# Antibody contacts on a Bacteroidota cyclase

The binder, an antibody Fv, covers a mostly helical surface on a cyclase from Bacteroidota. Its light chain lies along a helix that mixes small and polar residues, and its heavy chain covers the end of that helix and a neighboring hydrophobic patch. All structures and binding effects described here are predictions, and none has been measured.

Target (possibly one domain of the protein): MATTIINSHKVESFAKWKQGFDAGESMRAQVGIIIKGVYQSVDDENHITVISEVPNADITRAILTGPGMKANMEKSGIISEPEIKILNQAI

Starting design: VH: QVQLVQSGAEVKKPGASVKVSCKASGYTSDAAPMNWVRQAPGQGLEWMGWIRANNGETNYAQKVQGRVTMTADTSTSTAYMDLRSLRSDDTAVYYCARPVAEEDGGQWVFPFVWGQGTTVTVSS VL: DIVMTQTPLSLSVTPGQPASISCKSSQSDLSDYAAPYLYWYLQKPGQPPQLLIYEASNRYSGVPDRFSGSGSGTDFTLKISRVEAEDVGIYYCMQDIKKRLTFGQGTKVEIK

Predicted structure:
């Protein structure tokens, strides 16, 4: 049914990244993305992981990689290639 | 494609309630919410809120908070907007609208699909 | 809370002449990130709104290239390079930010 996305990347600062993340909250709600949690690495507070549930993995992949959102991600201070895991629930 | 068909026009007295329905047909198996937007005669568009059918989550505009209840019946693909304690300034066309994902030139877009509108008239 | 202010509220345009509509958002604290959530709609009499521009500047499929959107931060503009009779109606900007959809007051465009 729902697909889980785990998305990690390094950022310049959490506070700057959070501004861009907060700006997207309403659009995420409109397209059916549910944020399950936002996490910082215990070793690096600027290594961020977001866990979300999404209605369709292909649509979510397109949103995360689409050119329209890339500029906002760069403004948010994302400084690494994202690591993305797209998962079905097994149990 | 996705279509939204709303219930018919309503005439109500002040103090009554109205319940407008919005039935979706076509592909609608995503978690996108149904939005409700109204337009008073000669006025602009006013967002009222939305409901997410699959879990019942709602988000209401502050102006109508406390007077509106949005519900959904997933077995019939129908969303409802119930507005209580009606006043004459609630006279409006009420629209349902939801995002529908479409692929356009290799890029995904999420335009709203709109219902045809339901005219609600509140008069003494 | 959020107010989208459109100017002008009414335009009367000679066919073939340009038109420009401004939209200003009162929302300033996330304004550097606001453009992807800015839309333009046209509402013709008796119809629901139809999408013209998404992400402030992207033309929706089927919209003529005489329509263009621009802007960032709190200031956005819709331009029609040559107004035609079919362009008559009320134009709305809308911003989807801070958990709400906020429409401007609308700009009525007429042919004179």
């Amino acid at each position: 049914m729902a697909t889980t996305i785990i998305n990690s990347h390094k950022v310049e600062s959490f506070a700057k990244w959070k501004q861009g993340f907060d700006a997207g909250e309403s659009m995420r709600a409109q397209v059916g993305i549910i944020i399950k949690g936002v996490y910082q690495s215990v070793d690096d507070e600027n290594h961020i992981t977001v866990i979300s549930e999404v209605p369709n993995a292909d649509i979510t992949r397109a949103i995360l990689t689409g050119p329209g959102m890339k500029a906002n991600m760069e403004k948010s201070g994302i400084i690494s290639e994202p690591e993305i895991k797209i998962l079905n629930q097994a149990i | 494609q996705v279509q939204l068909v709303q219930s018919g026009a309503e005439v109500k007295k002040p103090g009554a309630s109205v319940k407008v329905s919005c039935k979706a047909s076509g592909y609608t198996s995503d978690a996108a919410p149904m939005n409700w937007v109204r337009q008073a005669p000669g006025q602009g568009l006013e967002w009222m809120g939305w409901i997410r059918a699959n879990n019942g989550e709602t988000n209401y505009a502050q102006k109508v908070q406390g007077r509106v209840t949005m519900t959904a019946d997933t077995s019939t693909s129908t969303a409802y907007m119930d507005l209580r304690s009606l006043r004459s300034d609630d006279t409006a066309v009420y629209y349902c609208a939801r995002p529908v994902a479409e692929e356009d030139g290799g890029q995904w877009v999420f335009p709203f699909v709109w219902g045809q509108g339901t005219t609600v008239t509140v008069s003494s | 809370d959020i107010v989208m202010t459109q100017t002008p509220l009414s335009l009367s345009v000679t066919p073939g002449q340009p038109a420009s509509i401004s939209c200003k958002s009162s929302q300033s604290d996330l304004s550097d990130y606001a453009a992807p959530y800015l839309y333009w709609y046209l509402q013709k009499p008796g119809q629901p709104p139809q999408l013209l521009i998404y992400e402030a500047s992207n033309r929706y499929s089927g919209v003529p290239d005489r329509f263009s959107g621009s802007g960032s931060g709190t200031d956005f503009t819709l331009k029609i390079s040559r107004v035609e009779a079919e362009d008559v109606g009320i134009y709305y900007c809308m911003q989807d930010i801070k958990k709400r959809l906020t429409f401007g007051q609308g700009t009525k465009v007429e042919i004179k």

Numbering is sequential along each chain and follows no antibody scheme. Binder residues are marked heavy-chain or light-chain; unmarked residues belong to the target. Each variant is built on, and compared with, the running best, initially the starting design.

## The heavy-chain loops and the light-chain edge

Heavy-chain P33Y/E103Y/W108Y replaces a proline against the target's Gln30, a glutamate with no lasting contact, and a tryptophan on Ile59 and Ala62. The variant ranks worse. Heavy-chain Tyr33 adds contact with Ala29 and a backbone hydrogen bond to Gln30, but heavy-chain Tyr108 keeps only Ala62, and the light chain loses contacts with Asn72 and Ala23. Those losses may outweigh the gains.

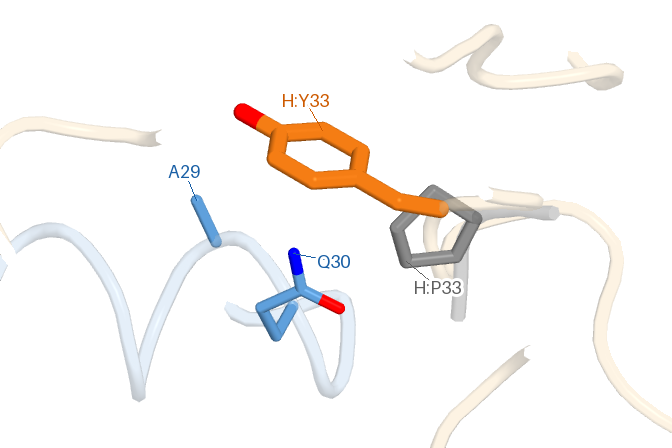
Heavy-chain P33Y beside Ala29 and Gln30, with the old side chain gray, the new one orange and target residues blue. Each close-up shows one of several predicted models, with close polar atoms joined by dashes; the text follows the consensus of the predictions, so the two can differ.

Light-chain L30S/Y33W/D96Y alters a leucine on Gln19, Asp22 and Ala23, a tyrosine spanning Gln19, Gly20, Ala23, Asn72, Lys75 and Ser76, and an aspartate hydrogen-bonded to Ser26. Predicted binding is weaker. The serine makes no lasting contact, the tryptophan loses Gln19 and a backbone bond to Asn72, and the new tyrosine reaches Met27 and Gln30 but drops the Ser26 bond. Thinner coverage of the helix is a plausible cause.

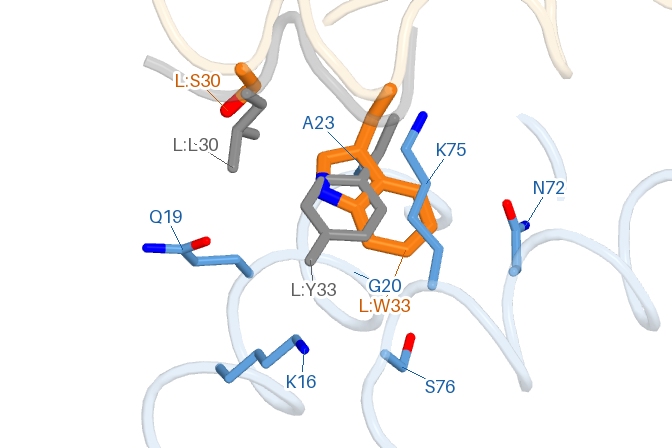
Light-chain Y33W and L30S near Gln19, Ala23, Asn72 and Lys75.

In heavy-chain A32D/R52Y, the original alanine grazes Gln30 and Gly32, while the arginine hydrogen-bonds to the Ala29 backbone. The pair is predicted to be very harmful, leaving no reliably placed complex. Both a carboxylate near backbone carbonyls and the loss of arginine's long donor side chain could contribute.

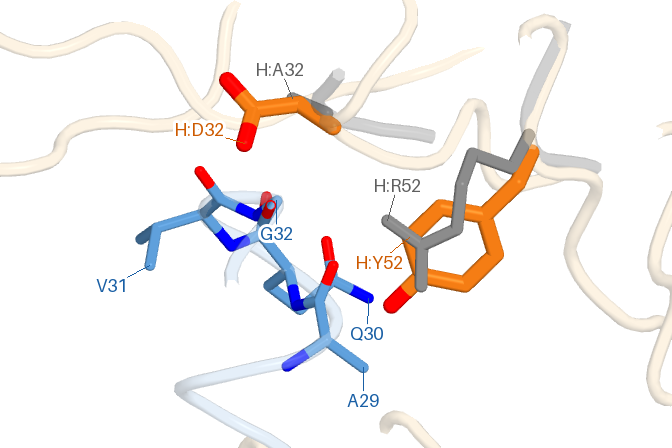
Heavy-chain R52Y and A32D, laid onto the earlier design's pose, near Ala29, Gln30, Val31 and Gly32.

## The light chain around Glu25 and Ser26

Light-chain D96N/K99E changes the aspartate bonded to Ser26 and a lysine that forms a salt bridge with Glu25. Predicted affinity falls sharply, and the binding geometry becomes uncertain. The charge reversal would put two carboxylates together, so repulsion is a reasonable suspect.

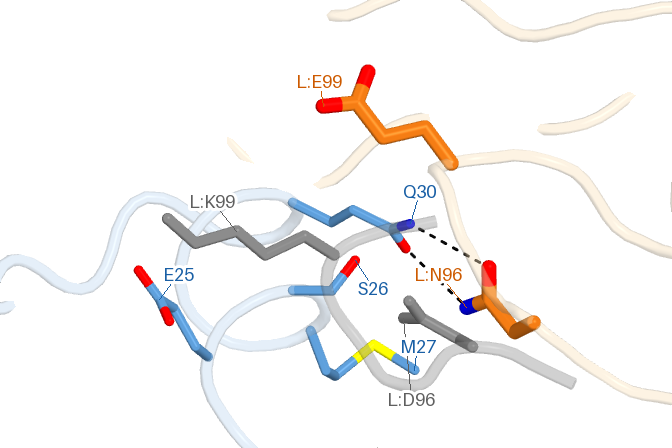
Light-chain D96N and K99E near Glu25, Ser26, Met27 and Gln30.

Light-chain Y37F/D96L/I97Y covers a tyrosine on Ala23, Gly24 and Met27, the same aspartate, and an isoleucine on Ala23. This is a much poorer predicted binder. The phenylalanine keeps its predecessor's contacts, but the leucine trades Ser26 for Met27 and Gln30, and the new tyrosine leaves Ala23. Although the loop gains backbone bonds to Ser26, that serine may prefer a polar side chain beside it.

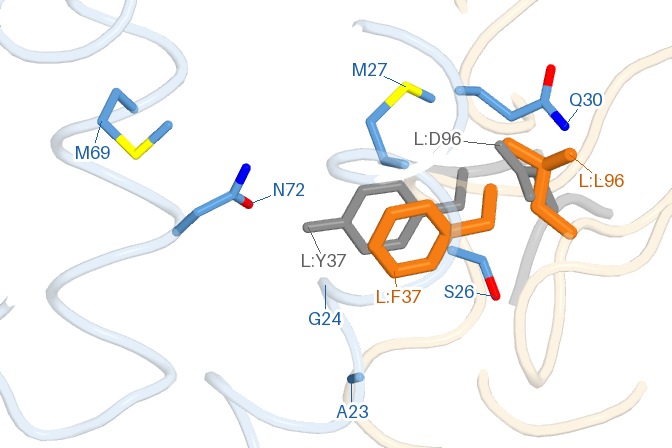
Light-chain Y37F and D96L near Ala23, Gly24, Ser26, Met27 and Gln30.

Light-chain D32E/D96N lengthens an aspartate whose backbone bonds to Lys75 and neutralizes the one at Ser26. It ranks better and becomes the running best. The Lys75 bond persists, and the asparagine rests against Ser26 without the side-chain bond. The backbones of light-chain Lys98 and Lys99 now bond to Ser26, and heavy-chain Phe110 reaches Met27. A small neutral amide may seat the loop better. Its presence here also points to light-chain K99E as the likelier problem earlier.

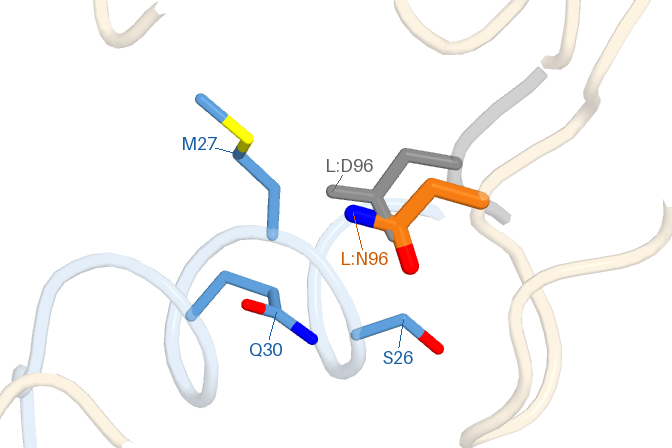
Light-chain D96N beside Ser26, Met27 and Gln30.

Light-chain Y33F/K99G removes the hydroxyl from the ring spanning Gln19, Gly20, Ala23, Lys75 and Ser76, along with the lysine side chain paired with Glu25. Predicted binding is far weaker, with no dependable placement of the Fv. Losing the salt bridge or loosening the loop might matter on this background, but there are no contacts to check.

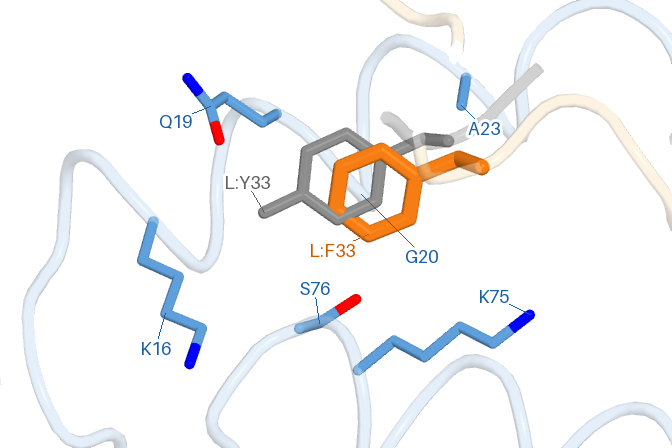
Light-chain Y33F near Gln19, Gly20, Ala23, Lys75 and Ser76.

Light-chain Y37L/N96H swaps the ring over Ala23, Gly24 and Met27 and the amide against Ser26. The variant ranks far worse, and its position on the target is unresolved. Leucine may cover the flat helix face poorly, or histidine may crowd Ser26.

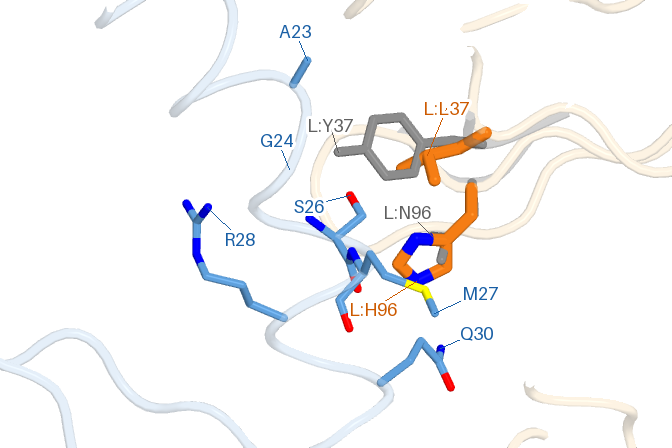
Light-chain Y37L and N96H, laid onto the earlier design's pose, near Ala23, Gly24, Ser26 and Met27.

## Gln30 and the flanks of the site

Heavy-chain P33T/P99W with light-chain L30A replaces two prolines touching Gln30 and the leucine on Gln19, Asp22 and Ala23. Predicted affinity falls. Both new heavy-chain residues hydrogen-bond to Gln30, and the tryptophan also meets Met27 and Val31. However, heavy-chain Phe112 loses Gln30, the alanine has no lasting partner, and light-chain contacts with Lys75 disappear. Extra bonds at the center apparently do not offset these losses.

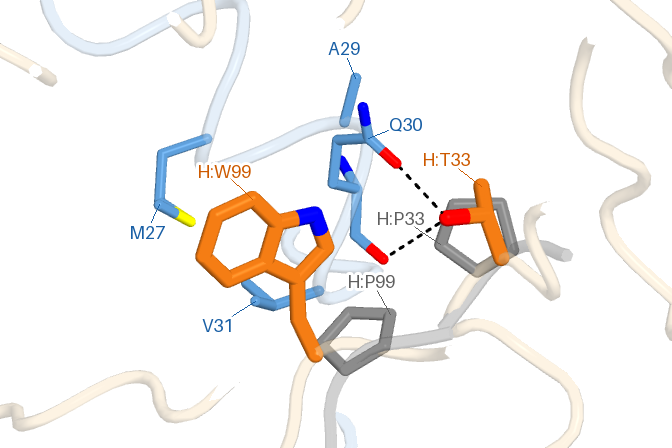
Heavy-chain P33T and P99W around Met27, Ala29, Gln30 and Val31.

Heavy-chain F112L with light-chain E32H/L101S alters a phenylalanine against Gln30, the glutamate whose backbone bonds to Lys75, and a leucine at the fringe of Gln30. The set is predicted to be very harmful, and no trustworthy complex emerges. Shrinking two hydrophobic side chains may hollow out the space around Gln30, though the lost negative charge could also count.

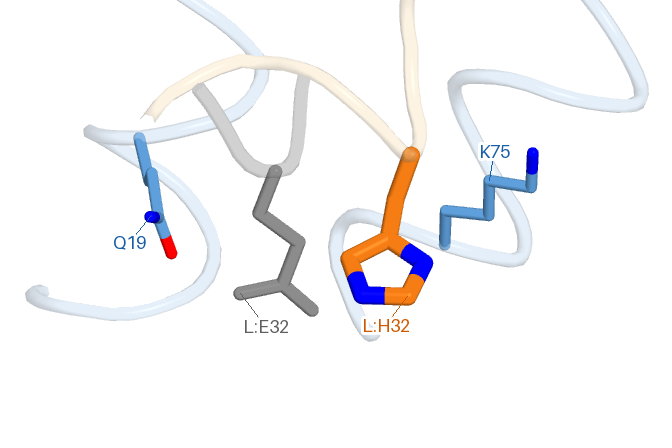
Light-chain E32H near Gln19 and Lys75.

Light-chain L30R/N96L/K99N changes the leucine on Gln19, Asp22 and Ala23, the asparagine at Ser26, and the lysine paired with Glu25. It ranks far worse. The Fv shifts, the arginine only brushes Gln19, and the salt bridge is gone. The new leucine touches Ser26, Met27 and Gln30, while CDR-H3 loses contacts with Ile59, Ile63 and Gln30. The light chain thus seems to help position the heavy chain.

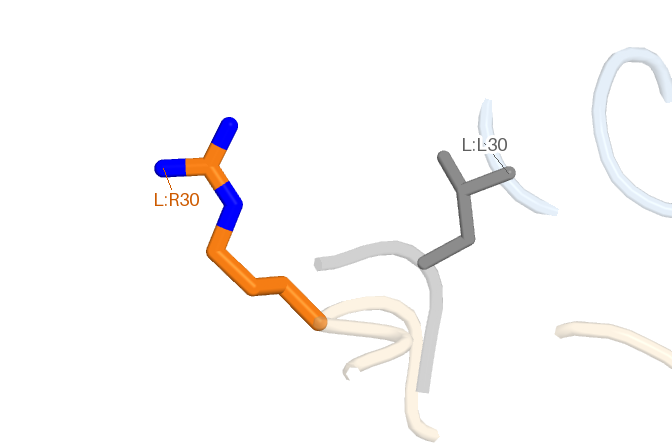
Light-chain L30R, with the old binder laid onto the new pose and no target residue close enough to draw.

Heavy-chain P33A with light-chain P36L/I97M replaces a proline on Gln30, a proline just within reach of Asn72, and the isoleucine on Ala23. Predicted binding is stronger, and all three mutations enter the running best. The alanine bonds backbone to backbone with Gln30, the leucine settles against Asn72, and the methionine keeps Ala23. Heavy-chain Arg52 switches from the backbone of Ala29 to that of the target's Ile33, and the Glu25 salt bridge lapses. Unlike proline, alanine has a backbone NH to donate, which may help without adding bulk, although no mutation here is tested alone.

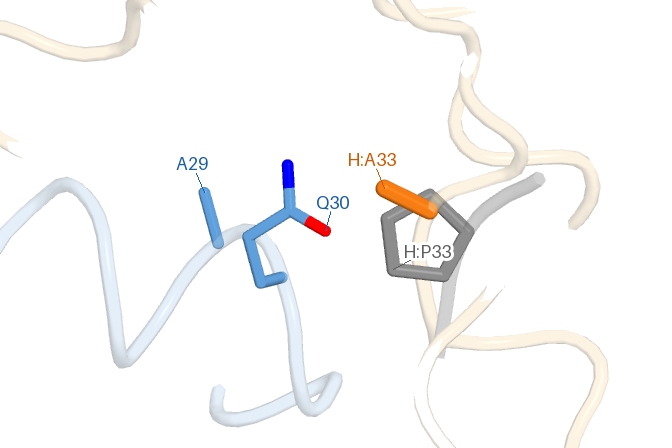
Heavy-chain P33A beside Ala29 and Gln30.

Heavy-chain A33Y/W108Y with light-chain M97I changes that alanine at Gln30, the tryptophan now on Ile59 and Ile63, and the methionine on Ala23. The result is a poorer predicted binder. Heavy-chain Tyr33 keeps the backbone bond, heavy-chain Tyr108 adds Ala62, and the salt bridge returns. The isoleucine only skims the helix, however, and heavy-chain Trp50 loses Ala29. Both variants carrying these two tyrosines rank worse, suggesting that at least one fits poorly.

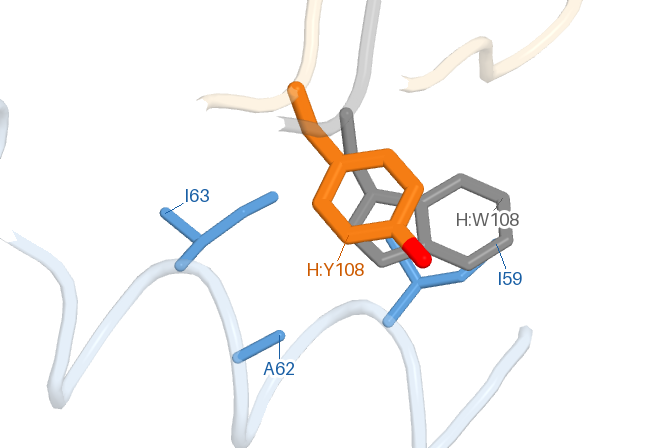
Heavy-chain W108Y near Ile59, Ala62 and Ile63.

## The aromatic residues of CDR-L1

Heavy-chain A33P with light-chain Y33F replaces the alanine bonded to Gln30 and a tyrosine that covers Gln19, Gly20, Ala23 and Lys75 and now bonds to the Lys75 backbone. Predicted binding is about unchanged, so the running best stands. Both hydrogen bonds go, but the proline touches Ala29 and Gln30, the phenylalanine adds Ser76, and the salt bridge reappears. Neither lost bond seems essential.

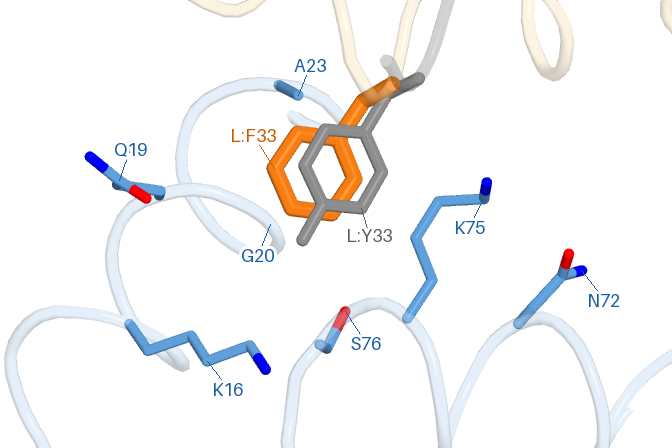
Light-chain Y33F among Gln19, Gly20, Ala23, Lys75 and Ser76.

Light-chain Y33F/K99G is tried on this newer background, where the tyrosine bonds to Lys75 and the lysine touches Glu25 without a salt bridge. The pair is predicted to be harmless and ranks about level, so it is not kept. The ring holds its packing, and the glycine preserves the backbone bond to Ser26. The contrast with its earlier outcome suggests that this running best depends less on the lysine side chain.

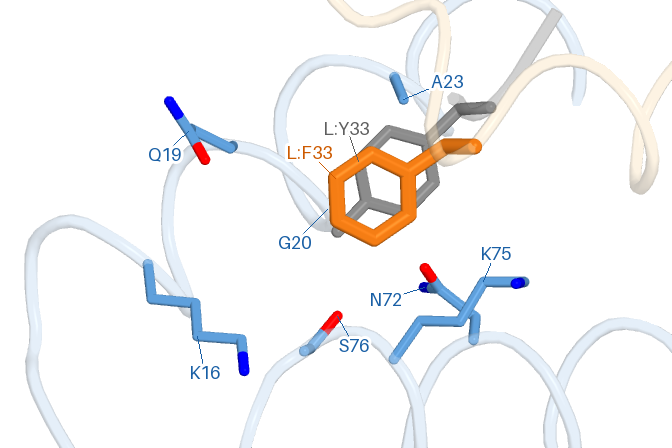
Light-chain Y33F with Gln19, Gly20, Ala23 and Lys75 nearby.

Light-chain Y37R/Y39L replaces one tyrosine on Ala23, Gly24 and Met27 and another that scarcely reaches Met27. Predicted affinity falls. The arginine bonds to the Ala23 backbone and keeps Met27 but loses the packing over Ala23 and Gly24, while the leucine makes no lasting contact. A flat ring probably suits these small residues better than a flexible, charged chain.

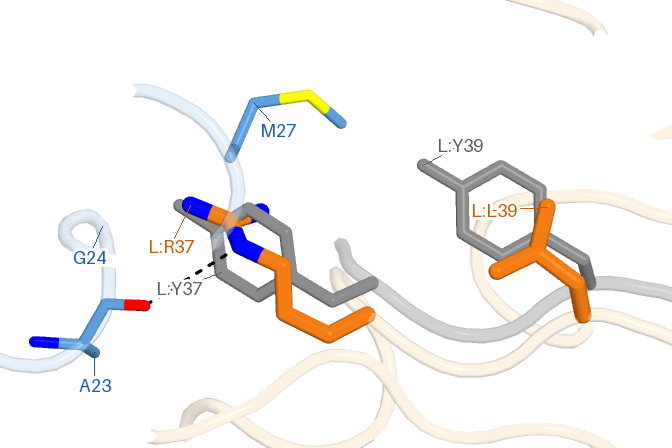
Light-chain Y37R and Y39L near Ala23, Gly24 and Met27.

## CDR-H3 and the hydrophobic patch

Heavy-chain P111I with light-chain Y33F changes a proline with no lasting target contact and the tyrosine across Gln19, Gly20, Ala23 and Lys75. The pair is predicted to be helpful and becomes the running best. The phenylalanine adds Ser76, while the isoleucine stays off the target. CDR-H3 gains contacts with Val31, Asp58 and Pro67, although heavy-chain Trp108 leaves Ile59. Since light-chain Y33F brought no gain in other pairings, an indirect reshaping of CDR-H3 is a plausible explanation.

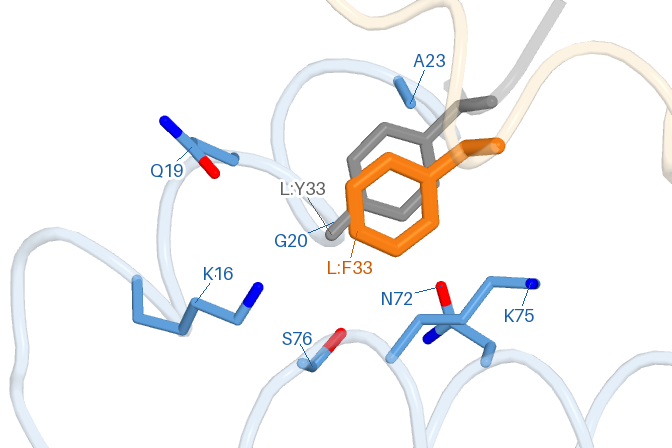
Light-chain Y33F beside Gln19, Gly20, Ala23, Lys75 and Ser76.

Heavy-chain N35R/F110R replaces an asparagine hydrogen-bonded to Gln30 and a phenylalanine nestled among Met27, Val31, Ile59, Ala62 and Ile63. Predicted binding is far weaker, and the Fv finds no convincing position. Burying a charge in that nonpolar patch is probably costly, and the other arginine may crowd Gln30.

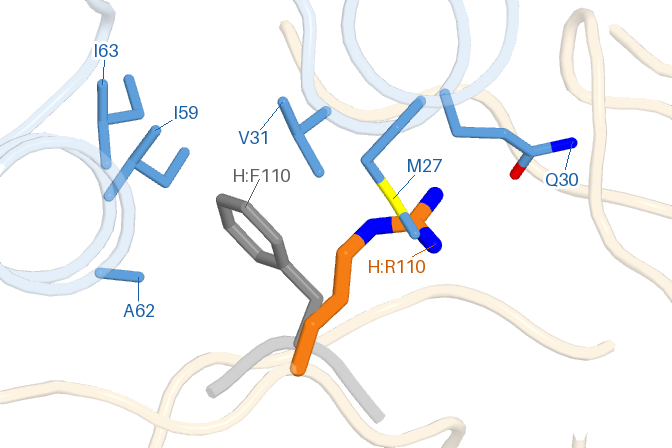
Heavy-chain F110R, laid onto the earlier design's pose, near Met27, Val31, Ile59, Ala62 and Ile63.

## The whole interface

The best design overall carries heavy-chain P33A/P111I and light-chain D32E/Y33F/P36L/D96N/I97M. It ranks far better than the start, and its interface is confidently predicted. In this model, light-chain Glu32 forms a salt bridge with Lys16, and light-chain Lys99 again pairs with Glu25.

Final design: VH: QVQLVQSGAEVKKPGASVKVSCKASGYTSDAAAMNWVRQAPGQGLEWMGWIRANNGETNYAQKVQGRVTMTADTSTSTAYMDLRSLRSDDTAVYYCARPVAEEDGGQWVFIFVWGQGTTVTVSS VL: DIVMTQTPLSLSVTPGQPASISCKSSQSDLSEFAALYLYWYLQKPGQPPQLLIYEASNRYSGVPDRFSGSGSGTDFTLKISRVEAEDVGIYYCMQNMKKRLTFGQGTKVEIK

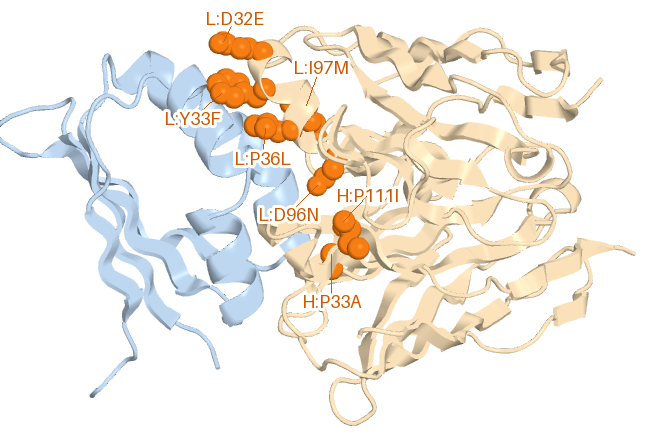
The final complex, with the target pale blue, the binder pale orange and side chains that differ from the start as orange spheres.

## What the target wants

The predictions favor a snug enclosure for Gln30, with heavy-chain Asn35 as a polar partner, heavy-chain Pro99 and Phe112 as packing, and a compact alanine or proline at heavy-chain position 33. The patch from Met27 and Val31 to Ile63 suits the nonpolar ring of heavy-chain Phe110, with heavy-chain Trp108 alongside.

Along the helix, they favor hydrophobic cover from light-chain Leu30 and Met97 and flat rings at light-chain positions 33 and 37, with light-chain Leu36 reaching Asn72. Ser26 suits a small polar residue at light-chain position 96, plus a backbone bond from that loop. Light-chain Lys99 complements Glu25, though its importance varies with the background.

The changes to avoid, all inferred from combined mutations, are charge in the hydrophobic patch, an acid facing Glu25, bulky or greasy residues at light-chain position 96, and loss of light-chain Leu30. Added hydrogen bonds do not reliably raise predicted affinity when packing is lost elsewhere.